Residue swaps in a nanobody against a TrfB repressor domain protein

The target is a TrfB transcriptional repressor protein domain-containing protein from Variovorax.

Target sequence: MTRSEFNALSKRARLRATLSRDAAYMVLVGGVRPGIAAREVGTTPQALTNTLRKLRDAMKESTAHSRTHAAADHHVGS

Starting nanobody (VHH): QVQLVESGGGLVQAGGSLRLSCAASGFTVSDSYLYWYRQAPGKEREWVAAIREDDSDTEYADSVKGRFTISRDNAKNTVYLQMNSLKPEDTAVYYCYVLDRRLYWGQGTQVTVSA

Predicted complex (target, then binder):
């Protein structure tokens, strides 16, 4: 995924600016293996796994919103 | 290529101040995630400070909060760590890190705080 896509997704998931969020960026944008990413920023594998789960859940909500937008006739902002 | 060069370390008495500099090349500091880490003898490397996309988007380890300030000068492509009210516990090698898809770091600069 792109940096811009990650930033939008992180905001939707309401992630704080943390080392675990930065490690998730390394995984999803940089293609770094999760264990390496966690070790390099200085966070735990569990914290990174939890952050990635929150981002995955936010991705599902974005996909569901796009589909329901076509069905539910609601626009937010544009 | 990404390159980071730290400077400004030295010997200072407790209660003193130092400003560390990190000259960057191969990327722009204005839209990068930038960090200071430190490693004291016999200890694990620890995170000290971060500055992210917004210059006001700063974060600090509890042990340095209120004493240290991370900033950047986009015109000079340089990151700073202003360290005030230094304590002997702040003695370490300080490293500048950048997140550009992956983490990159410099060679470090030694800070020694004498009692």
């Amino acid at each position: 995924m792109t940096r811009s896509e990650f930033n939008a997704l992180s905001k939707r998931a309401r992630l704080r600016a943390t080392l675990s969020r930065d490690a998730a960026y390394m995984v999803l944008v940089g293609g770094v293996r999760p264990g390496i990413a966690a070790r390099e920023v200085g966070t735990t594998p569990q914290a990174l796994t939890n952050t990635l789960r929150k981002l995955r859940d936010a991705m599902k909500e974005s996909t569901a919103h796009s589909r329901t937008h076509a069905a539910a006739d609601h626009h937010v902002g544009s | 290529q990404v390159q980071l060069v730290e400077s400004g370390g030295g010997l200072v008495q407790a209660g003193g101040s130092l400003r560390l500099s990190c000259a960057a090349s191969g990327f722009t500091v204005s839209d990068s995630y930038l960090y200071w880490y430190r490693q004291a003898p016999g200890k694990e490397r620890e995170w000290v400070a971060a500055i992210r996309e917004d210059d006001s988007d700063t974060e600090y380890a509890d042990s340095v909060k209120g004493r240290f300030t991370i900033s950047r000068d986009n015109a000079k492509n340089t990151v700073y760590l202003q360290m005030n009210s230094l304590k002997p516990e702040d003695t370490a090698v300080y490293y500048c890190y950048v997140l550009d898809r992956r983490l990159y770091w410099g060679q470090g600069t030694q800070v020694t705080v004498s009692a």

Every structure and every outcome below was computed by a prediction model; nothing was measured in an assay. Residues are numbered sequentially along each chain.

Step 1. The starting design was the first current lead, and the first swap set was R52I + E53D + L103G. In CDR2, the binder's R52 formed a salt bridge with the target's D22, packed on A17 and hydrogen-bonded to its backbone, while sitting close to the like-charged R21. Its neighbor E53 formed a salt bridge with R3 and a hydrogen bond to N7. In CDR3, L103 packed on M26, E40 and V41. The modelled interface deteriorated badly, and the current lead stayed in place. The model gave no trustworthy placement for the new side chains, so their contacts can't be read. R52I removed a charge that had faced D22, and L103G removed a whole greasy side chain; either could plausibly hurt, but the three swaps can't be separated here.

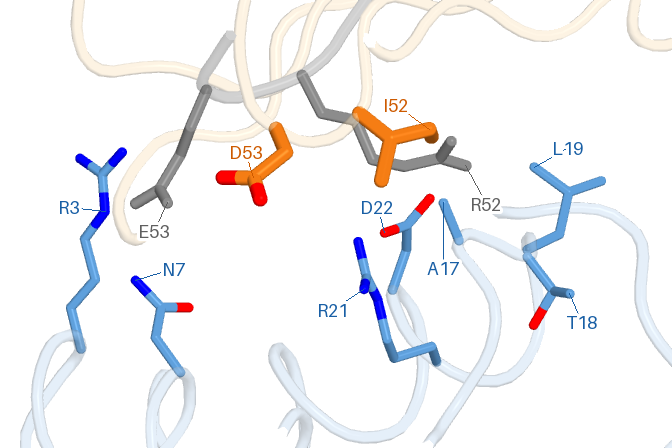
R52I and E53D laid onto the earlier design's pose, near the target's R3, N7, A17, T18, L19, R21 and D22, with old side chains in gray, new ones in orange and target residues in blue. These views use one predicted model apiece and draw its polar contacts as dashes; the text counts only contacts that most of the models share.

Step 2. Y35F changed a single CDR1 residue. The binder's Y35 packed on the target's L19 and D22 and also hydrogen-bonded to D22. Phenylalanine keeps the aromatic ring but lacks the hydroxyl. This was a far poorer predicted binder, so Y35 remained. No reliable pose came with it, but the lost hydroxyl, and with it the means to hydrogen-bond to D22, is a likely reason.

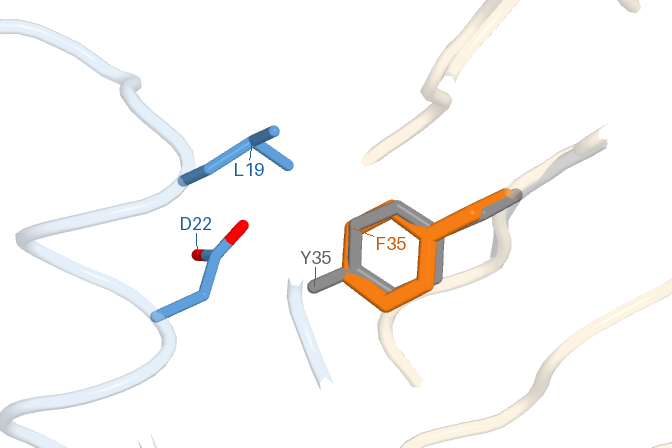
Y35F laid onto the earlier design's pose, beside the target's L19 and D22.

Step 3. R52Y + L103P returned to two positions from Step 1. R52 still had its salt bridge with D22 and its contacts with A17, and L103 still packed on M26, E40 and V41. Computed binding went down sharply, and neither swap was kept. Again the variant's contacts could not be placed with confidence. Tyrosine is large and polar but carries no positive charge to offer D22, which may be part of the problem; the share owed to L103P is unknown.

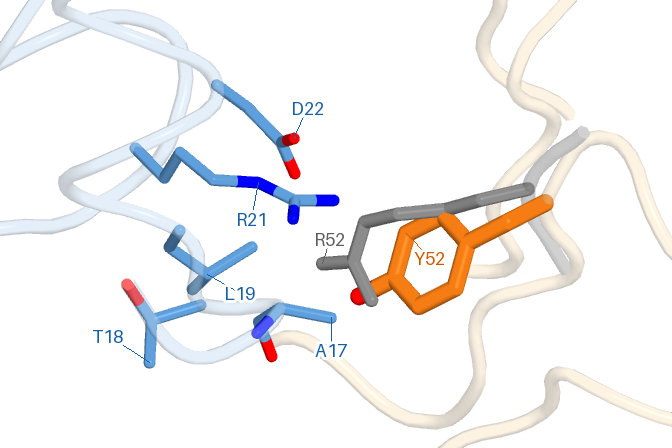
R52Y laid onto the earlier design's pose, near the target's A17, T18, L19, R21 and D22.

Step 4. S32Y + L103M paired a CDR1 swap with a CDR3 swap. S32 had only slight contact with the target's R3, whereas L103 packed on M26, E40 and V41. The pair was predicted to diminish binding by a large margin, and the current lead was unchanged. With no dependable pose, the contacts don't explain the result. Methionine is greasy, as leucine is, so the loss can't simply be put down to polarity at 103, and the bulky S32Y may have contributed.

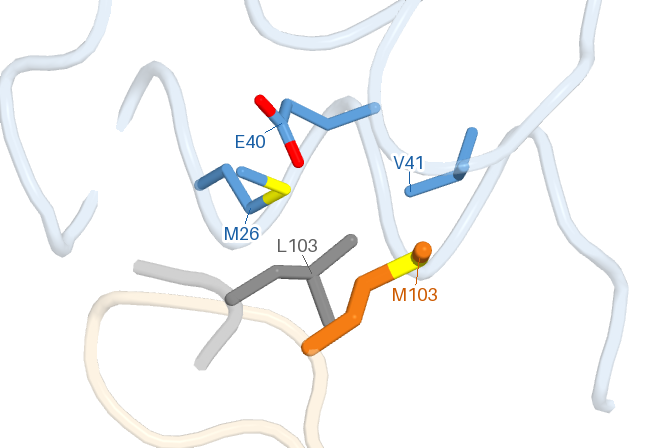
L103M beside the target's M26, E40 and V41.

Step 5. Y35F + Y97S brought back the swap from Step 2 with a partner. Y35 packed on L19 and D22 and hydrogen-bonded to D22; Y97, at the start of CDR3, made only glancing contact with E40. This time the modelled interface improved, and both swaps were carried forward. F35 packed on D22 alone, S97 had no steady contact with the target, and the binder's R45 lost its hydrogen bond to the backbone of R39. Contacts were mostly lost, so they don't explain the gain. Y97S is all that separates this design from Step 2, which suggests that it matters, though it was never tried alone.

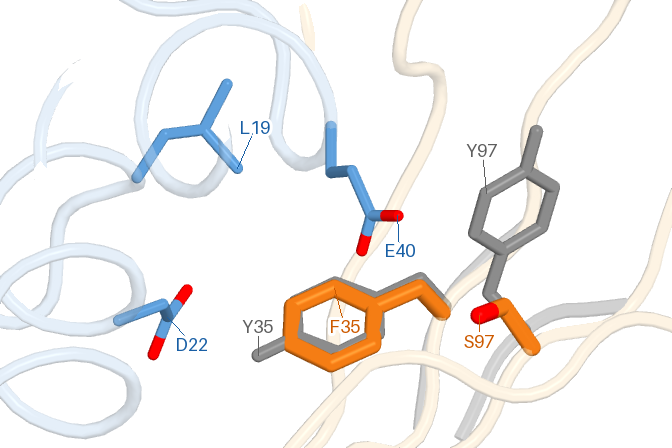
Y35F and Y97S near the target's L19, D22 and E40.

Step 6. E59D shortened an acidic side chain in CDR2 by one carbon. In the current lead, E59 lightly touched A17, T18 and L19. Computed binding was essentially unchanged, and the swap was not adopted. D59 kept only a light touch on A17. Since the charge was preserved and the contacts were weak to begin with, a flat result is unsurprising.

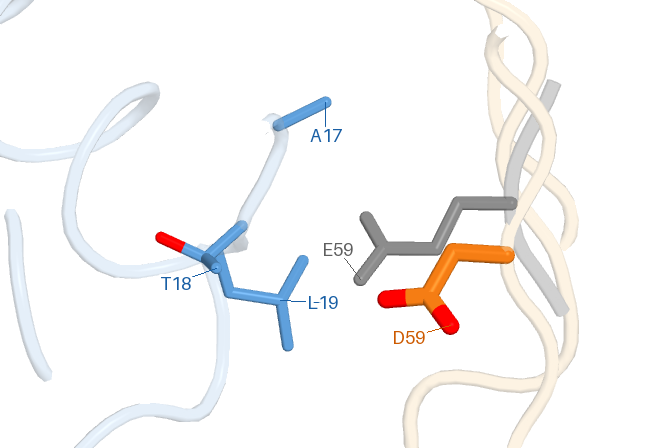
E59D near the target's A17, T18 and L19.

Step 7. L103G now stood alone, on a lead carrying F35 and S97. L103 packed on M26, E40 and V41, and glycine has no side chain with which to replace that packing. The result was a far poorer predicted binder, and L103 stayed. The variant's pose was too uncertain to read, but losing the greasy side chain is the likely cause, and here no other swap shares the blame.

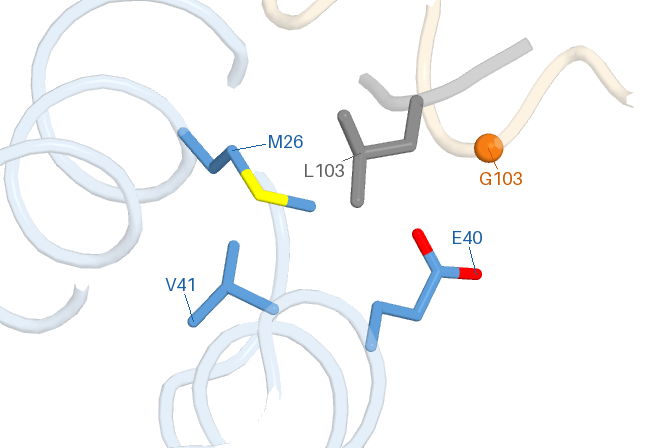
L103G laid onto the earlier design's pose, beside the target's M26, E40 and V41.

Step 8. Y33H exchanged one CDR1 ring for a smaller, more polar one. Y33 had hydrogen-bonded to the target's N7. The swap was predicted to boost binding, and H33 joined the current lead. H33 itself made only light contact with R21 and D22, but the binder's D54 gained a salt bridge with R21. That new pairing of opposite charges may have helped, though the contacts don't prove it.

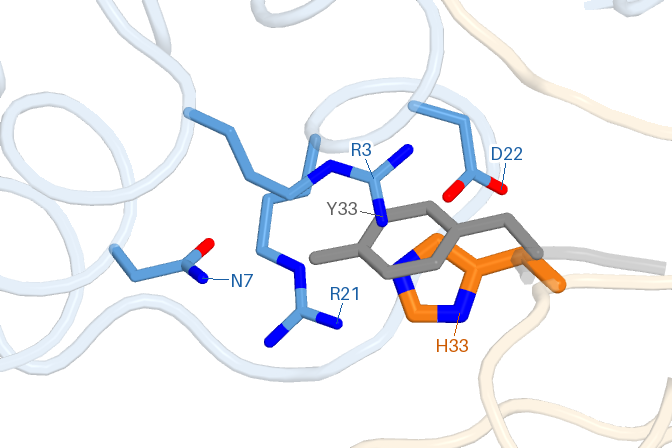
Y33H near the target's R3, N7, R21 and D22.

Step 9. F35V replaced the aromatic ring in CDR1 with a small, branched greasy side chain. F35 packed on D22. The modelled interface became much worse, and F35 was retained. V35 only grazed D22, and the whole pose shifted: the binder's Y37 left V41 for L19 and D22, W47 came to pack on A17, and R52 lost its hydrogen bond to the backbone of A17. Valine is probably too small to fill the space that the ring had occupied.

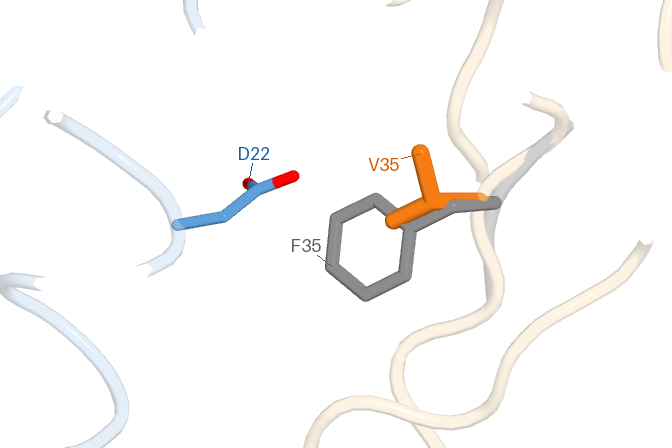
F35V in its new pose, with the old binder laid onto it, beside the target's D22.

Step 10. F35L tried a larger greasy side chain at the same position, where F35 packed on D22. Binding was again computed to be far weaker, so the current lead held. L35 touched D22 only lightly. Y37 moved from V41 to L19, R52 again lost the A17 backbone, and D54 lost its salt bridge with R21; new packing of E53 on R3 and E59 on A17 did not make up for this. Along with Step 9, this suggests that greasiness without an aromatic ring is not enough here.

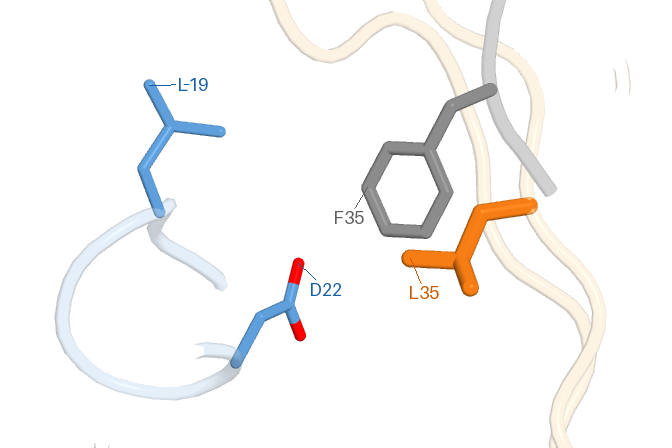
F35L near the target's L19 and D22.

Step 11. L103S put a small polar side chain where L103 packed on M26, E40 and V41. Computed binding fell steeply, and leucine was kept. The model could not settle on a pose. Serine is both smaller and more polar than leucine, so it would be expected to pack poorly against M26 and V41.

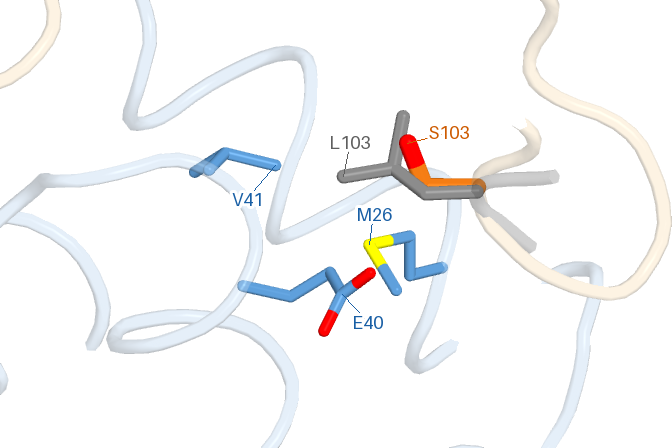
L103S near the target's M26, E40 and V41.

Step 12. R52Y was tested by itself. In the current lead, R52 held its salt bridge with D22, packed on A17 and T18, and hydrogen-bonded to the backbone of A17, with R21 close by. It proved a much poorer predicted binder, and R52 stayed. No confident contacts were available for Y52, but the missing positive charge opposite D22 is a reasonable explanation, now without a second swap to cloud it.

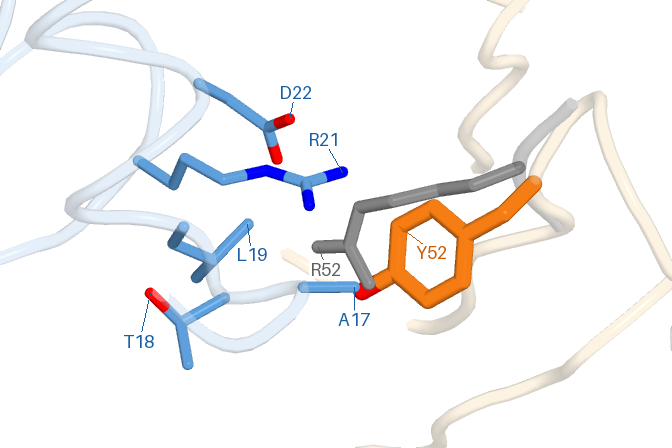
R52Y laid onto the earlier design's pose, near the target's A17, T18, L19, R21 and D22.

Step 13. D54K + L99K placed two lysines on the binder. D54 formed a salt bridge with R21, and L99, in CDR3, packed on D22, Y25 and M26. The pair was predicted to diminish binding greatly, and neither was carried on. The pose was not reliable. D54K would set a positive charge near R21, and L99K would put one in a partly greasy pocket; both are plausible faults, and the two can't be told apart.

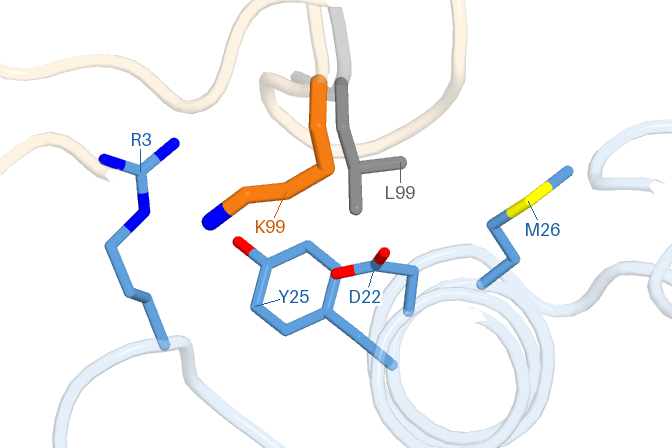
L99K laid onto the earlier design's pose, near the target's R3, D22, Y25 and M26.

Step 14. F35Y + D54S + E59D restored the original tyrosine and altered two CDR2 acids. F35 packed on D22, D54 formed a salt bridge with R21, and E59 had slight contact with A17 and T18. The modelled interface improved, and all three swaps entered the current lead. Y35 packed on L19 and D22 and regained its hydrogen bond to D22, while S54 had no steady contact and D59 just touched A17. The recovered hydrogen bond is a likely contributor. E59D had been neutral in Step 6, but F35Y and D54S can't be separated.

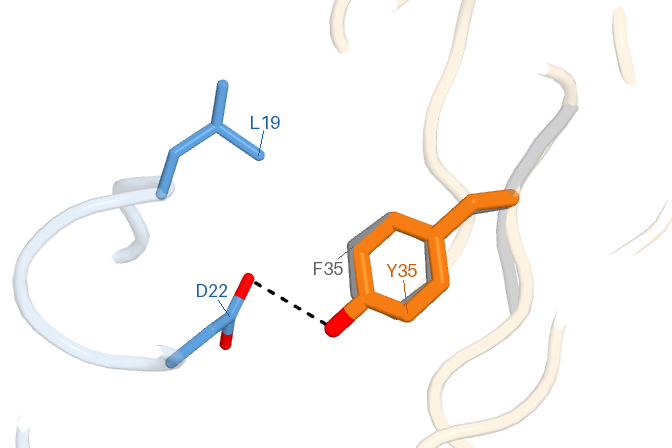
F35Y beside the target's L19 and D22.

Step 15. Y35R offered a positive charge to the acidic D22, where Y35 had packed on L19 and D22 and hydrogen-bonded to D22. The outcome was a far poorer predicted binder, and Y35 was kept. R35 did form a salt bridge with D22 and packed on it, but contact with L19 was gone, Y37 lost V41, and R52 lost the A17 backbone. One new charge pair apparently could not repay the loss of the ring and its surroundings.

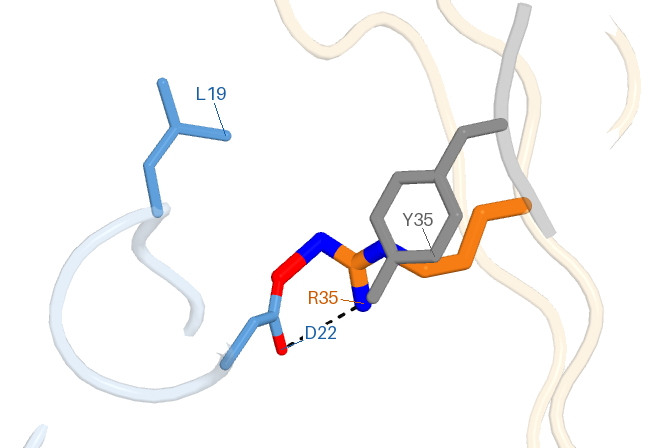
Y35R near the target's L19 and D22.

Step 16. R52H tried a smaller side chain in place of R52, which formed a salt bridge with D22, packed on A17 and T18, and hydrogen-bonded to the backbone of A17. Computed binding dropped heavily, leaving the lead as it was. H52 still packed on A17 and hydrogen-bonded to R21, but the contact with D22 had disappeared. Histidine is shorter and much less reliably charged than arginine, which probably explains the loss.

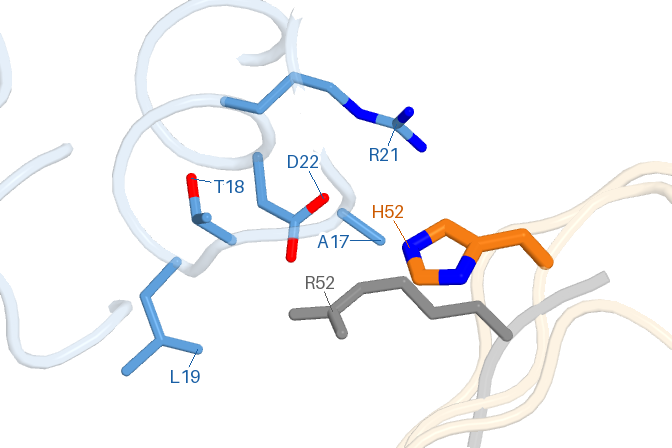
R52H near the target's A17, T18, L19, R21 and D22.

Step 17. L103I was a subtle change, from one greasy side chain to another of equal size but different branching. L103 packed on M26, E40 and V41. The modelled interface deteriorated, plainly but less drastically than with glycine or serine, and L103 remained. I103 kept M26 and E40 but lost V41. Shape, as well as greasiness, therefore seems to count here.

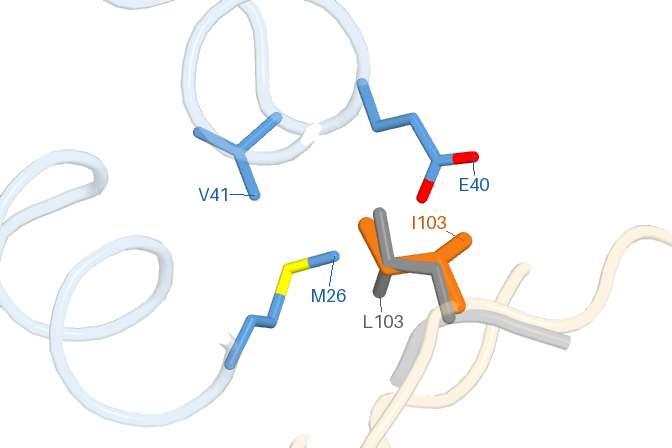
L103I beside the target's M26, E40 and V41.

Step 18. L99F + R102H + L103I changed three CDR3 residues. L99 packed on D22, Y25 and M26; R102 had slight contact with M26 and V32; L103 packed on M26, E40 and V41. Binding was predicted to be much weaker, and none of the three was accepted. The new contacts could not be resolved. L103I had already cost something alone, but the extra loss can't be assigned to L99F or R102H.

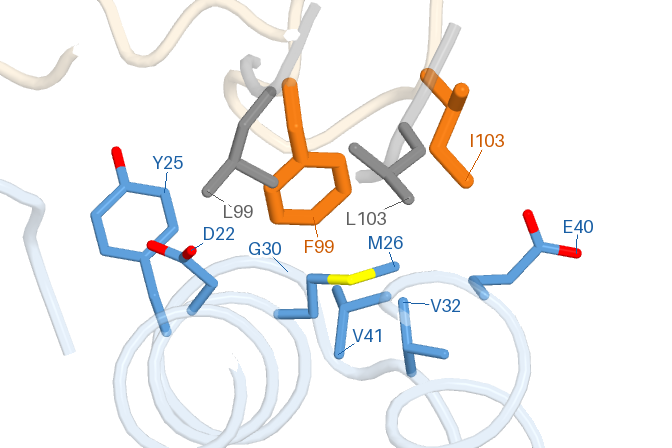
L99F and L103I near the target's D22, Y25, M26, G30, V32, E40 and V41.

Step 19. H33Y + S56D + L103R reversed the swap from Step 8 and added two charged residues. H33 hydrogen-bonded to D22, S56 had no steady contact, and L103 packed on M26, E40 and V41. This was a far poorer predicted binder, and the current lead stood. Its pose was not dependable. A charged arginine in place of L103 is a likely source of trouble, but the three swaps were never separated.

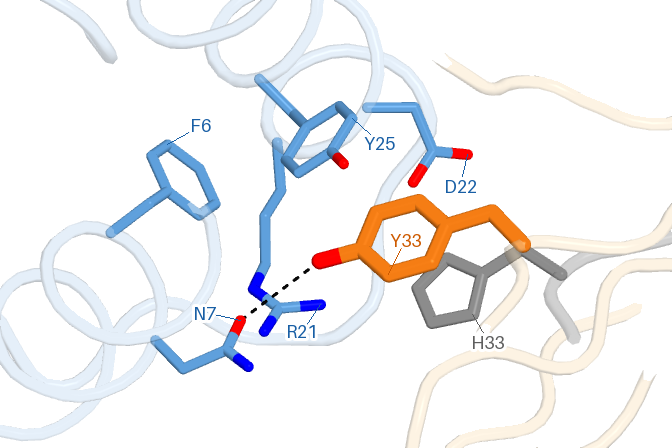
H33Y near the target's F6, N7, R21, D22 and Y25.

The best design overall is the one from Step 14, which differs from the start by Y33H + D54S + E59D + Y97S. It is computed to be a far better binder than the starting design, with moderate confidence in its modelled interface.

Final nanobody: QVQLVESGGGLVQAGGSLRLSCAASGFTVSDSHLYWYRQAPGKEREWVAAIRESDSDTDYADSVKGRFTISRDNAKNTVYLQMNSLKPEDTAVYYCSVLDRRLYWGQGTQVTVSA

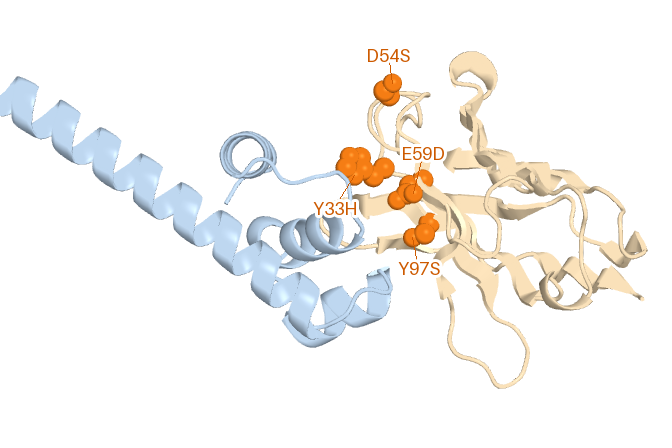
The whole final complex, with the target in pale blue, the binder in pale orange, and the side chains that differ from the start as orange spheres.

What this target wants from a binder, as far as the predictions go, is a mix of aromatic, positive and greasy side chains, each in its place. At position 35, they favor tyrosine, which can pack on the target's L19 and D22 and hydrogen-bond to D22. Phenylalanine was tolerated only alongside Y97S, and valine, leucine and arginine all fared far worse. At position 52, they favor arginine, which pairs with D22 and reaches A17; tyrosine and histidine each failed badly alone, and isoleucine failed in company. At position 103, leucine is favored against M26, E40 and V41. Glycine and serine were far worse alone and isoleucine was worse, while methionine, proline and arginine were tried only with other swaps.

Other advice is less certain. L99 packs on D22, Y25 and M26 and looks worth keeping greasy, but its two replacements never stood alone. Histidine at 33 was favored when tested by itself. Y37, W47 and R101 also contact the target in the final model, at V41, L19 and V29 respectively, but were never varied. Positions 54, 59 and 97 seem to need no strong contact: serine at 54 and 97 came in with improved designs, and aspartate at 59 was neutral alone. The predictions advise against giving up the ring at 35, the positive charge at 52 or the leucine at 103, and a new charge pair should not be expected to make up for lost packing.